# Designing a minibinder for a sigma factor-like helix-turn-helix protein

The surface to be covered is one face of a long helix, where small and hydrophobic side chains lie among lysine and arginines, together with a nearby loop and the helix that follows it. It belongs to a sigma factor-like helix-turn-helix DNA-binding protein from Pseudomonadota.

Target sequence: MGTQHEHEYRIEELERKVAGLQRQMSIQRAIQNKDRSEIQRRLRDLEIKAAVERGLPQKEVAKIYDLSAARVSQIYREARKKA

Starting binder, 94 residues: SEELLKEIDELYAQLSPEEQEEADIIVQAAISGSVPPSEIIKEIKKLAKKNLEVAKKIVKILRLFAKLFKDPDLEDLVDRLEDAVDEYEAEAAN

The two are predicted to dock like this:
Amino acid sequence: MGTQHEHEYRIEELERKVAGLQRQMSIQRAIQNKDRSEIQRRLRDLEIKAAVERGLPQKEVAKIYDLSAARVSQIYREARKKA
Amino acid sequence: SEELLKEIDELYAQLSPEEQEEADIIVQAAISGSVPPSEIIKEIKKLAKKNLEVAKKIVKILRLFAKLFKDPDLEDLVDRLEDAVDEYEAEAAN
């Protein structure tokens, strides 16, 4: 009796630990993927700055880059400060 | 922040293993910046039709990642995802 219940408890404990490790791995993968996108973002922001300065309406820039118009406005303000 | 990571883990833990796999695919795509935001929004809309509560949890997870990373692009995507889910929820209520 005790041995059978002990095995069932240990199996459940291992299952909980595996589930926890899987969540931790997902979170760490997200952190790693975040680090890899920074160069592409910087290039995109320079392109957006140039497009707005050429006179493209910010709403049209937003459509081209698949962003909200508010985000494009924010990017443009930030990019001007770094120039 | 340790608190944000704990909150993210707690939300993931509310999902079934299959739902966690779905969430991870969407989260990785959103965070990588390699998938167009419009495609991520489309996937969230599909999920909301299948299971609104799971879709809401995934959007909450993404909000917490946006806070953790202080990532304005991800914040913008999450704003759009919340709007999409809210719109679907309002339509379903009518």

Every structure and outcome here is computed, and none has been confirmed by experiment. Each mutant is made from, and compared with, the best design so far, called the template. Residues belong to the binder unless marked as the target's.

## The helical face around target Ala30

Problem: Val27, in helix 2, only grazes target Ala30. Is Val27 to Leu predicted to strengthen or weaken binding?

Solution: It is predicted to weaken it, so the template stays. Leucine does reach target Ala30, but Gln28 loses its packing there, and Ala13 and Gln20 leave target Arg23. The extra bulk may shift its neighbours.

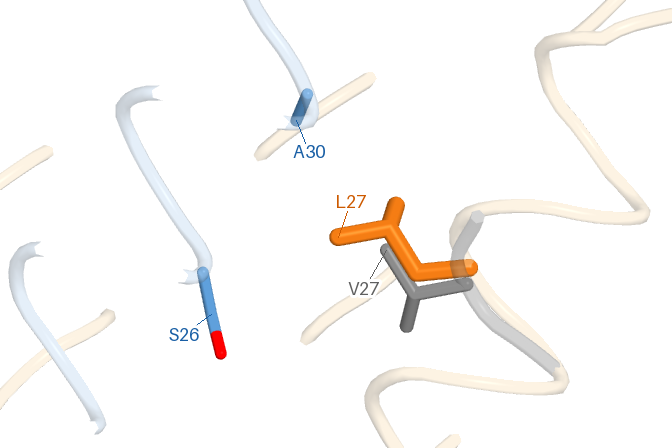
Val27 to Leu near target Ser26 and Ala30, with the old side chain gray, the new one orange and target residues blue. These views use one predicted model apiece and draw its polar contacts as dashes; the text counts only contacts that most of the models share.

Problem: Gln28 lies against target Arg29 and Ala30 and hydrogen-bonds to target Asn33 and the Ser26 backbone. Is Gln28 to Tyr positive, negative or null for affinity?

Solution: Null, by prediction, and the template keeps glutamine. Tyrosine gives up the backbone bond but preserves the packing and the bond to target Asn33, which may be enough.

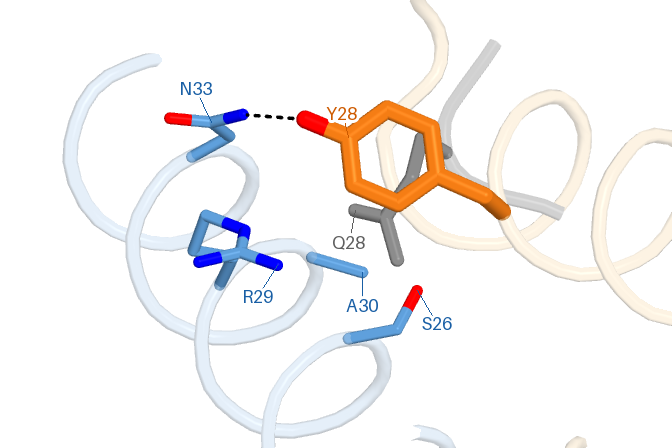
Gln28 to Tyr with target Ser26, Arg29, Ala30 and Asn33.

Problem: Ile31 rests on target Ala30 and Lys34. Would Ile31 to His be a step backward?

Solution: Yes, predicted binding worsens sharply. The mutant cannot be placed reliably on the target, so its contacts are unknown. A polar ring plausibly suits this nonpolar seat poorly.

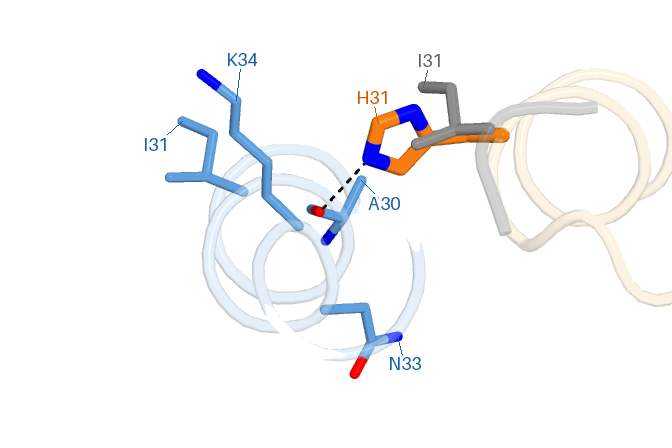
Ile31 to His with target Ala30, Ile31, Asn33 and Lys34.

## Helix 1 and the charged patches

Problem: Tyr12 leans on target Arg23 and Ile27. Should we expect Tyr12 to Trp to strengthen or weaken binding?

Solution: It is predicted to strengthen it greatly, and this mutant becomes the template. Tryptophan keeps both contacts and adds target Ser26. Its broader ring probably buries more of the helix face.

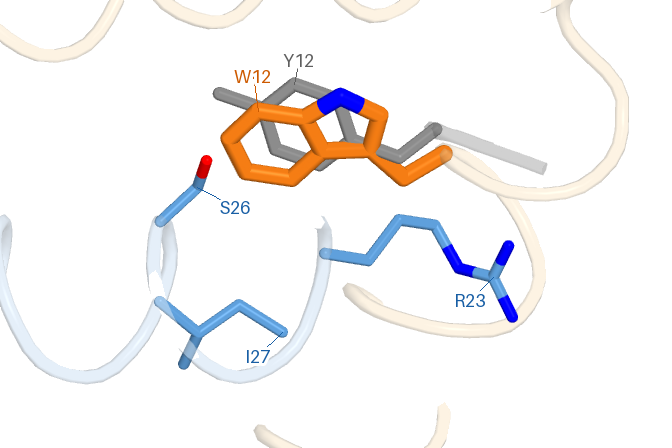
Tyr12 to Trp with target Arg23, Ser26 and Ile27.

Problem: Ala13 touches target Arg23, and Asp71, in a loop, forms salt bridges with target Lys34 and Arg41. How do Ala13 to Pro and Asp71 to Glu rate together: positive, negative or null?

Solution: Strongly negative for predicted affinity, so neither is kept. Proline makes no lasting contact, Ile8 and Trp12 leave target Ile27, and glutamate bridges only to target Arg41. Proline may distort helix 1, but either edit could be responsible.

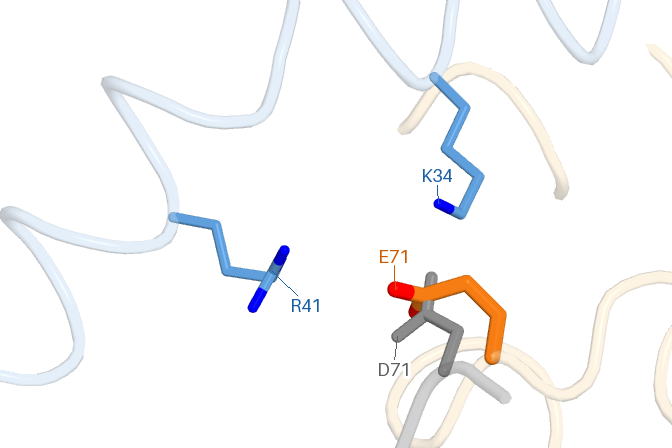
Asp71 to Glu with target Lys34 and Arg41.

Problem: Asp73, in helix 5, forms salt bridges with target Arg41, Arg44 and Arg71. Would Asp73 to Gln set the binder back?

Solution: Yes, a long way, in the prediction. Glutamine finds no stable partner, and Pro37 and Ser38 lose target Asp66. A neutral amide presumably cannot hold this cluster of positive charge.

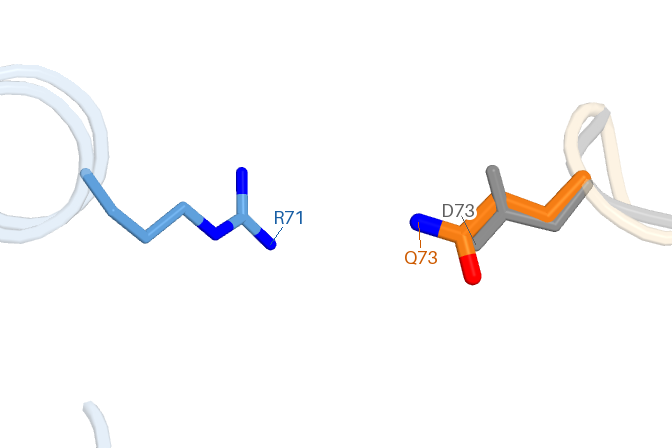
Asp73 to Gln near target Arg71, with the old binder laid onto the new pose.

Problem: Consider Ala13 again, beside target Arg23. Is Ala13 to Phe predicted to tighten or loosen binding?

Solution: It is predicted to loosen it, and alanine stays. The ring merely brushes target Arg16, while Trp12 loses target Ile27 and Gln20 loses target Arg23. A small residue seems to let helix 1 sit closer.

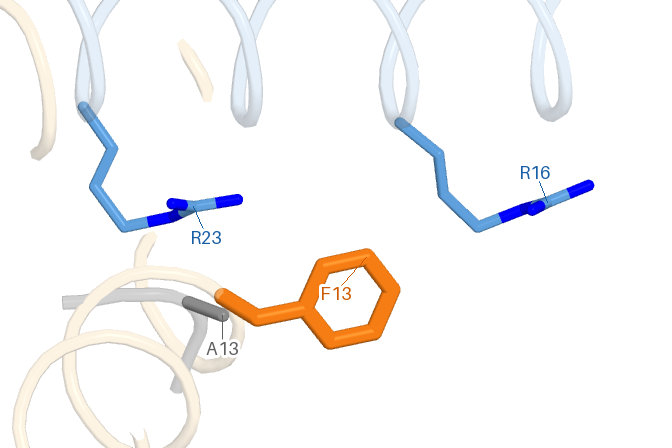
Ala13 to Phe with target Arg16 and Arg23.

Problem: Asp24 hydrogen-bonds to target Ser26 and pairs with target Arg29. Is Asp24 to Leu positive, negative or null?

Solution: Heavily negative for modelled affinity. Leucine touches target Ser26 but can make neither polar bond, and Gln28 loses its bonds to the target backbone. The aspartate probably helps position this stretch of helix 2.

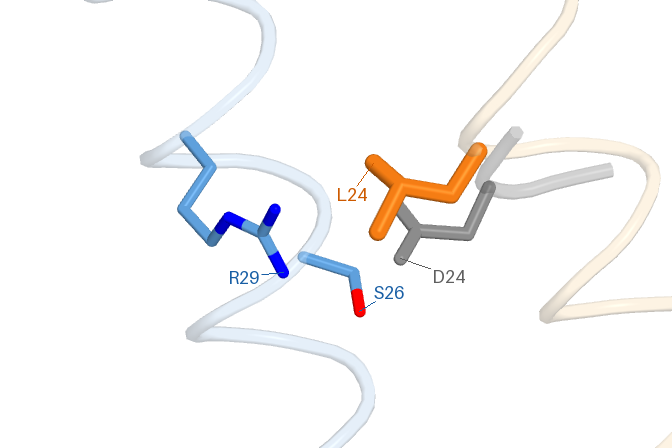
Asp24 to Leu with target Ser26 and Arg29.

Problem: Asp76 hydrogen-bonds to both the backbone and side chain of target Ser68 and lies against target Arg71. Would Asp76 to Asn be a step backward?

Solution: Yes, computed binding falls steeply. Asparagine retains only the bond to the serine side chain. The shapes nearly match, so the carboxylate is likely what counts: both its oxygens accept hydrogen bonds, and its charge suits the nearby arginine.

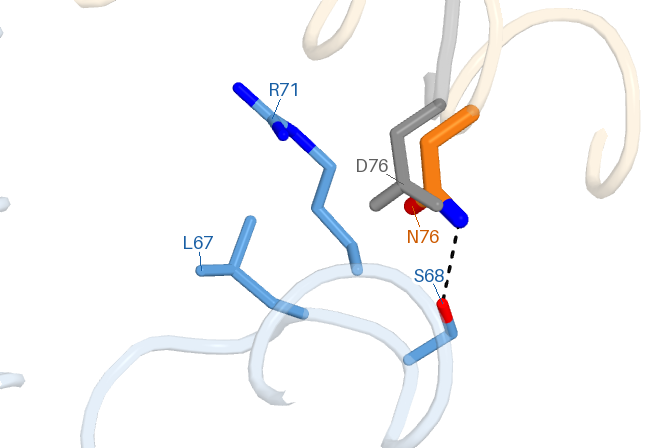
Asp76 to Asn with target Leu67, Ser68 and Arg71.

Problem: Return to Asp73 among the target's arginines. Is Asp73 to Trp expected to strengthen or weaken binding?

Solution: It is predicted to weaken it severely, leaving the template as it is. The ring settles against target Arg41 and Leu67, but the salt bridges vanish and Asp71 loses target Lys34. Packing apparently cannot replace charge pairing here.

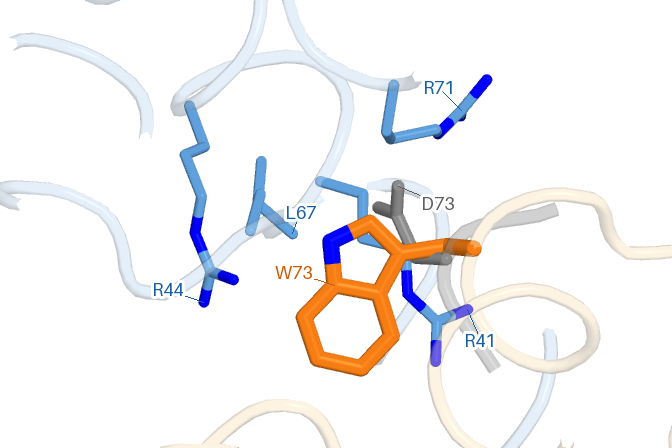
Asp73 to Trp with target Arg41, Arg44, Leu67 and Arg71.

## The loop after helix 2 and the hydrophobic contacts

Problem: Neither Gly33, in a loop, nor Ala92, in helix 5, has a lasting target contact. Are Gly33 to Met and Ala92 to Leu together positive, negative or null?

Solution: Positive for predicted affinity, and both enter the template. Methionine lies against target Arg41, and the Ile31 backbone gains a hydrogen bond to that arginine. Leu92 still has no regular partner, which points toward methionine, although no mutant separates the edits.

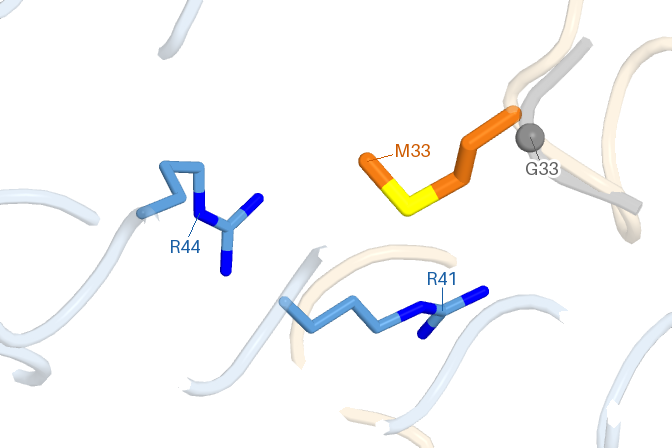
Gly33 to Met with target Arg41 and Arg44.

Problem: Ile31 now contacts target Ala30, Asn33, Lys34 and Arg41, while Arg80 binds target Asp66 by a salt bridge and a backbone hydrogen bond. Would Ile31 to Glu with Arg80 to Ala be a step backward?

Solution: Yes, a large one for predicted binding. Glutamate only skims the target helix, and alanine leaves target Asp66. As with histidine, a polar residue may fit position 31 badly, but the lost arginine could matter as much.

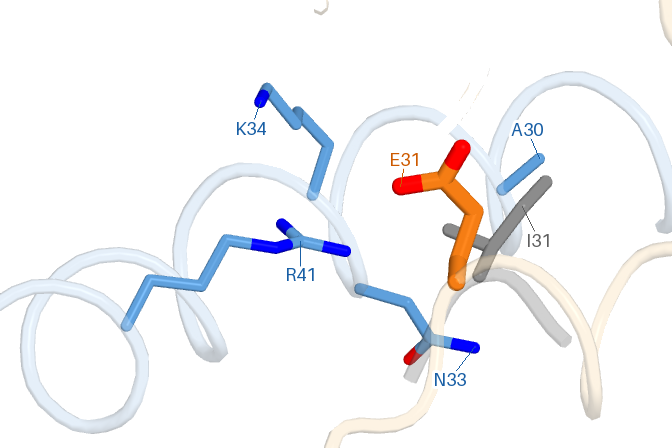
Ile31 to Glu with target Ala30, Asn33, Lys34 and Arg41.

Problem: Ile8 touches target Ile27, and Phe69 covers target Ile31 and Lys34. Are Ile8 to Val and Phe69 to Gln together predicted to strengthen or weaken binding?

Solution: They are predicted to weaken it greatly, and both are dropped. Valine loses target Ile27 and Trp12 loses target Ser26. Glutamine still meets target Ile31 and hydrogen-bonds to target Lys34. Reduced hydrophobic cover is a likely cause, though the blame cannot be divided.

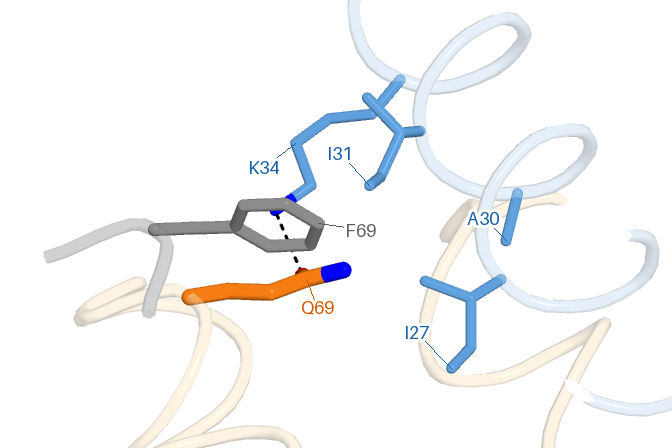
Phe69 to Gln with target Ile27, Ala30, Ile31 and Lys34.

## Polar contacts of helices 5 and 2

Problem: Asp76 still holds target Ser68, next to target Arg71. How does Asp76 to Lys rate: positive, negative or null?

Solution: Strongly negative, by prediction. Lysine makes no persistent contact, and Ile31 and Met33 lose target Arg41. As the asparagine mutant suggests, this site seems to need a negatively charged acceptor, and lysine offers the opposite.

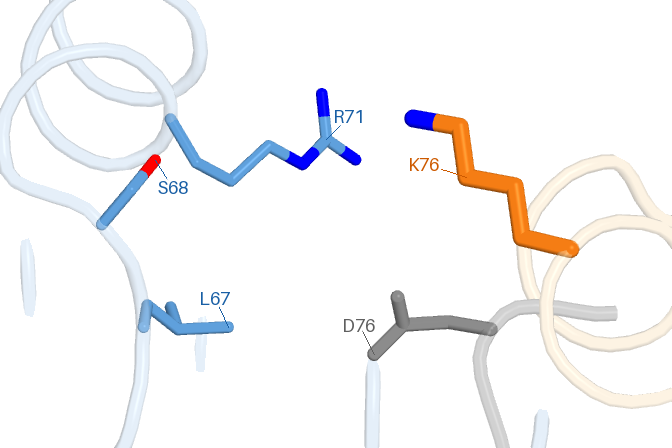
Asp76 to Lys with target Leu67, Ser68 and Arg71.

Problem: Asp73 bridges to target Arg41, Arg44 and Arg71. Would Asp73 to Glu set the binder back?

Solution: Yes, predicted binding is far worse. The salt bridges survive, but the longer side chain comes close to the like charge of target Asp45. Pro72 also loses target Arg71, and Asp76 loses the target Ser68 backbone. Length evidently matters along with charge.

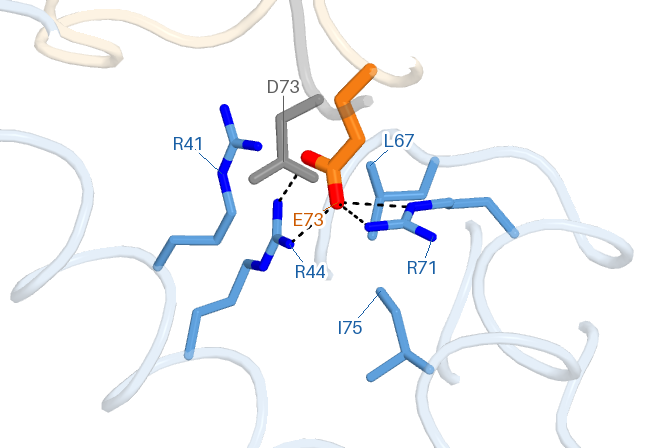
Asp73 to Glu with target Arg41, Arg44, Leu67, Arg71 and Ile75.

Problem: Gln28 lies against target Arg29 and Ala30 and hydrogen-bonds to target Asn33 and the backbones of target Ser26 and Ala30. Is Gln28 to Asn predicted to strengthen or weaken binding?

Solution: It is predicted to weaken it, so glutamine remains. The shorter amide loses the bond to target Ser26 and the packing against target Ala30. Tyrosine lacks that bond too, at no net cost, so reach and packing may matter more.

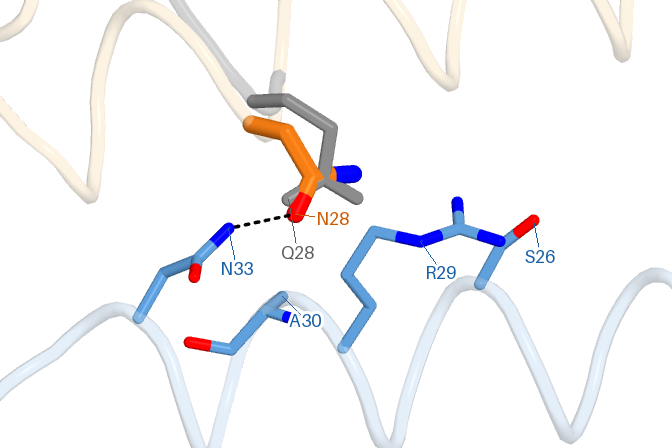
Gln28 to Asn with target Ser26, Arg29, Ala30 and Asn33.

## The whole interface

The best design carries Tyr12 to Trp, Gly33 to Met and Ala92 to Leu. It is predicted to bind far better than the start, with a confidently modelled interface.

Final sequence: SEELLKEIDELWAQLSPEEQEEADIIVQAAISMSVPPSEIIKEIKKLAKKNLEVAKKIVKILRLFAKLFKDPDLEDLVDRLEDAVDEYEAELAN

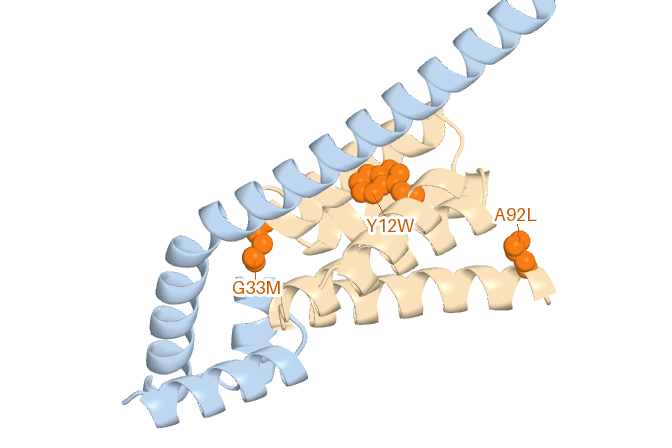
The final complex, with the target pale blue, the binder pale orange and the side chains that differ from the start as orange spheres.

Along the target's long helix, the predictions favor hydrophobic cover: tryptophan at 12 over target Arg23, Ser26 and Ile27, isoleucine at 31, and probably Ile8, Phe69 and Met33, which are tested only in paired edits. Position 28 does best with a side chain of sufficient reach, such as glutamine or tyrosine.

At the charged and polar sites they favor aspartate: at 24 for target Ser26 and Arg29, at 73 for target Arg41, Arg44 and Arg71, and at 76 for target Ser68. They argue against extra bulk at 13 or 27, polar residues at 31, and neutralizing these aspartates. Even the conservative edits, glutamate at 73 and asparagine at 76, are predicted to cost dearly.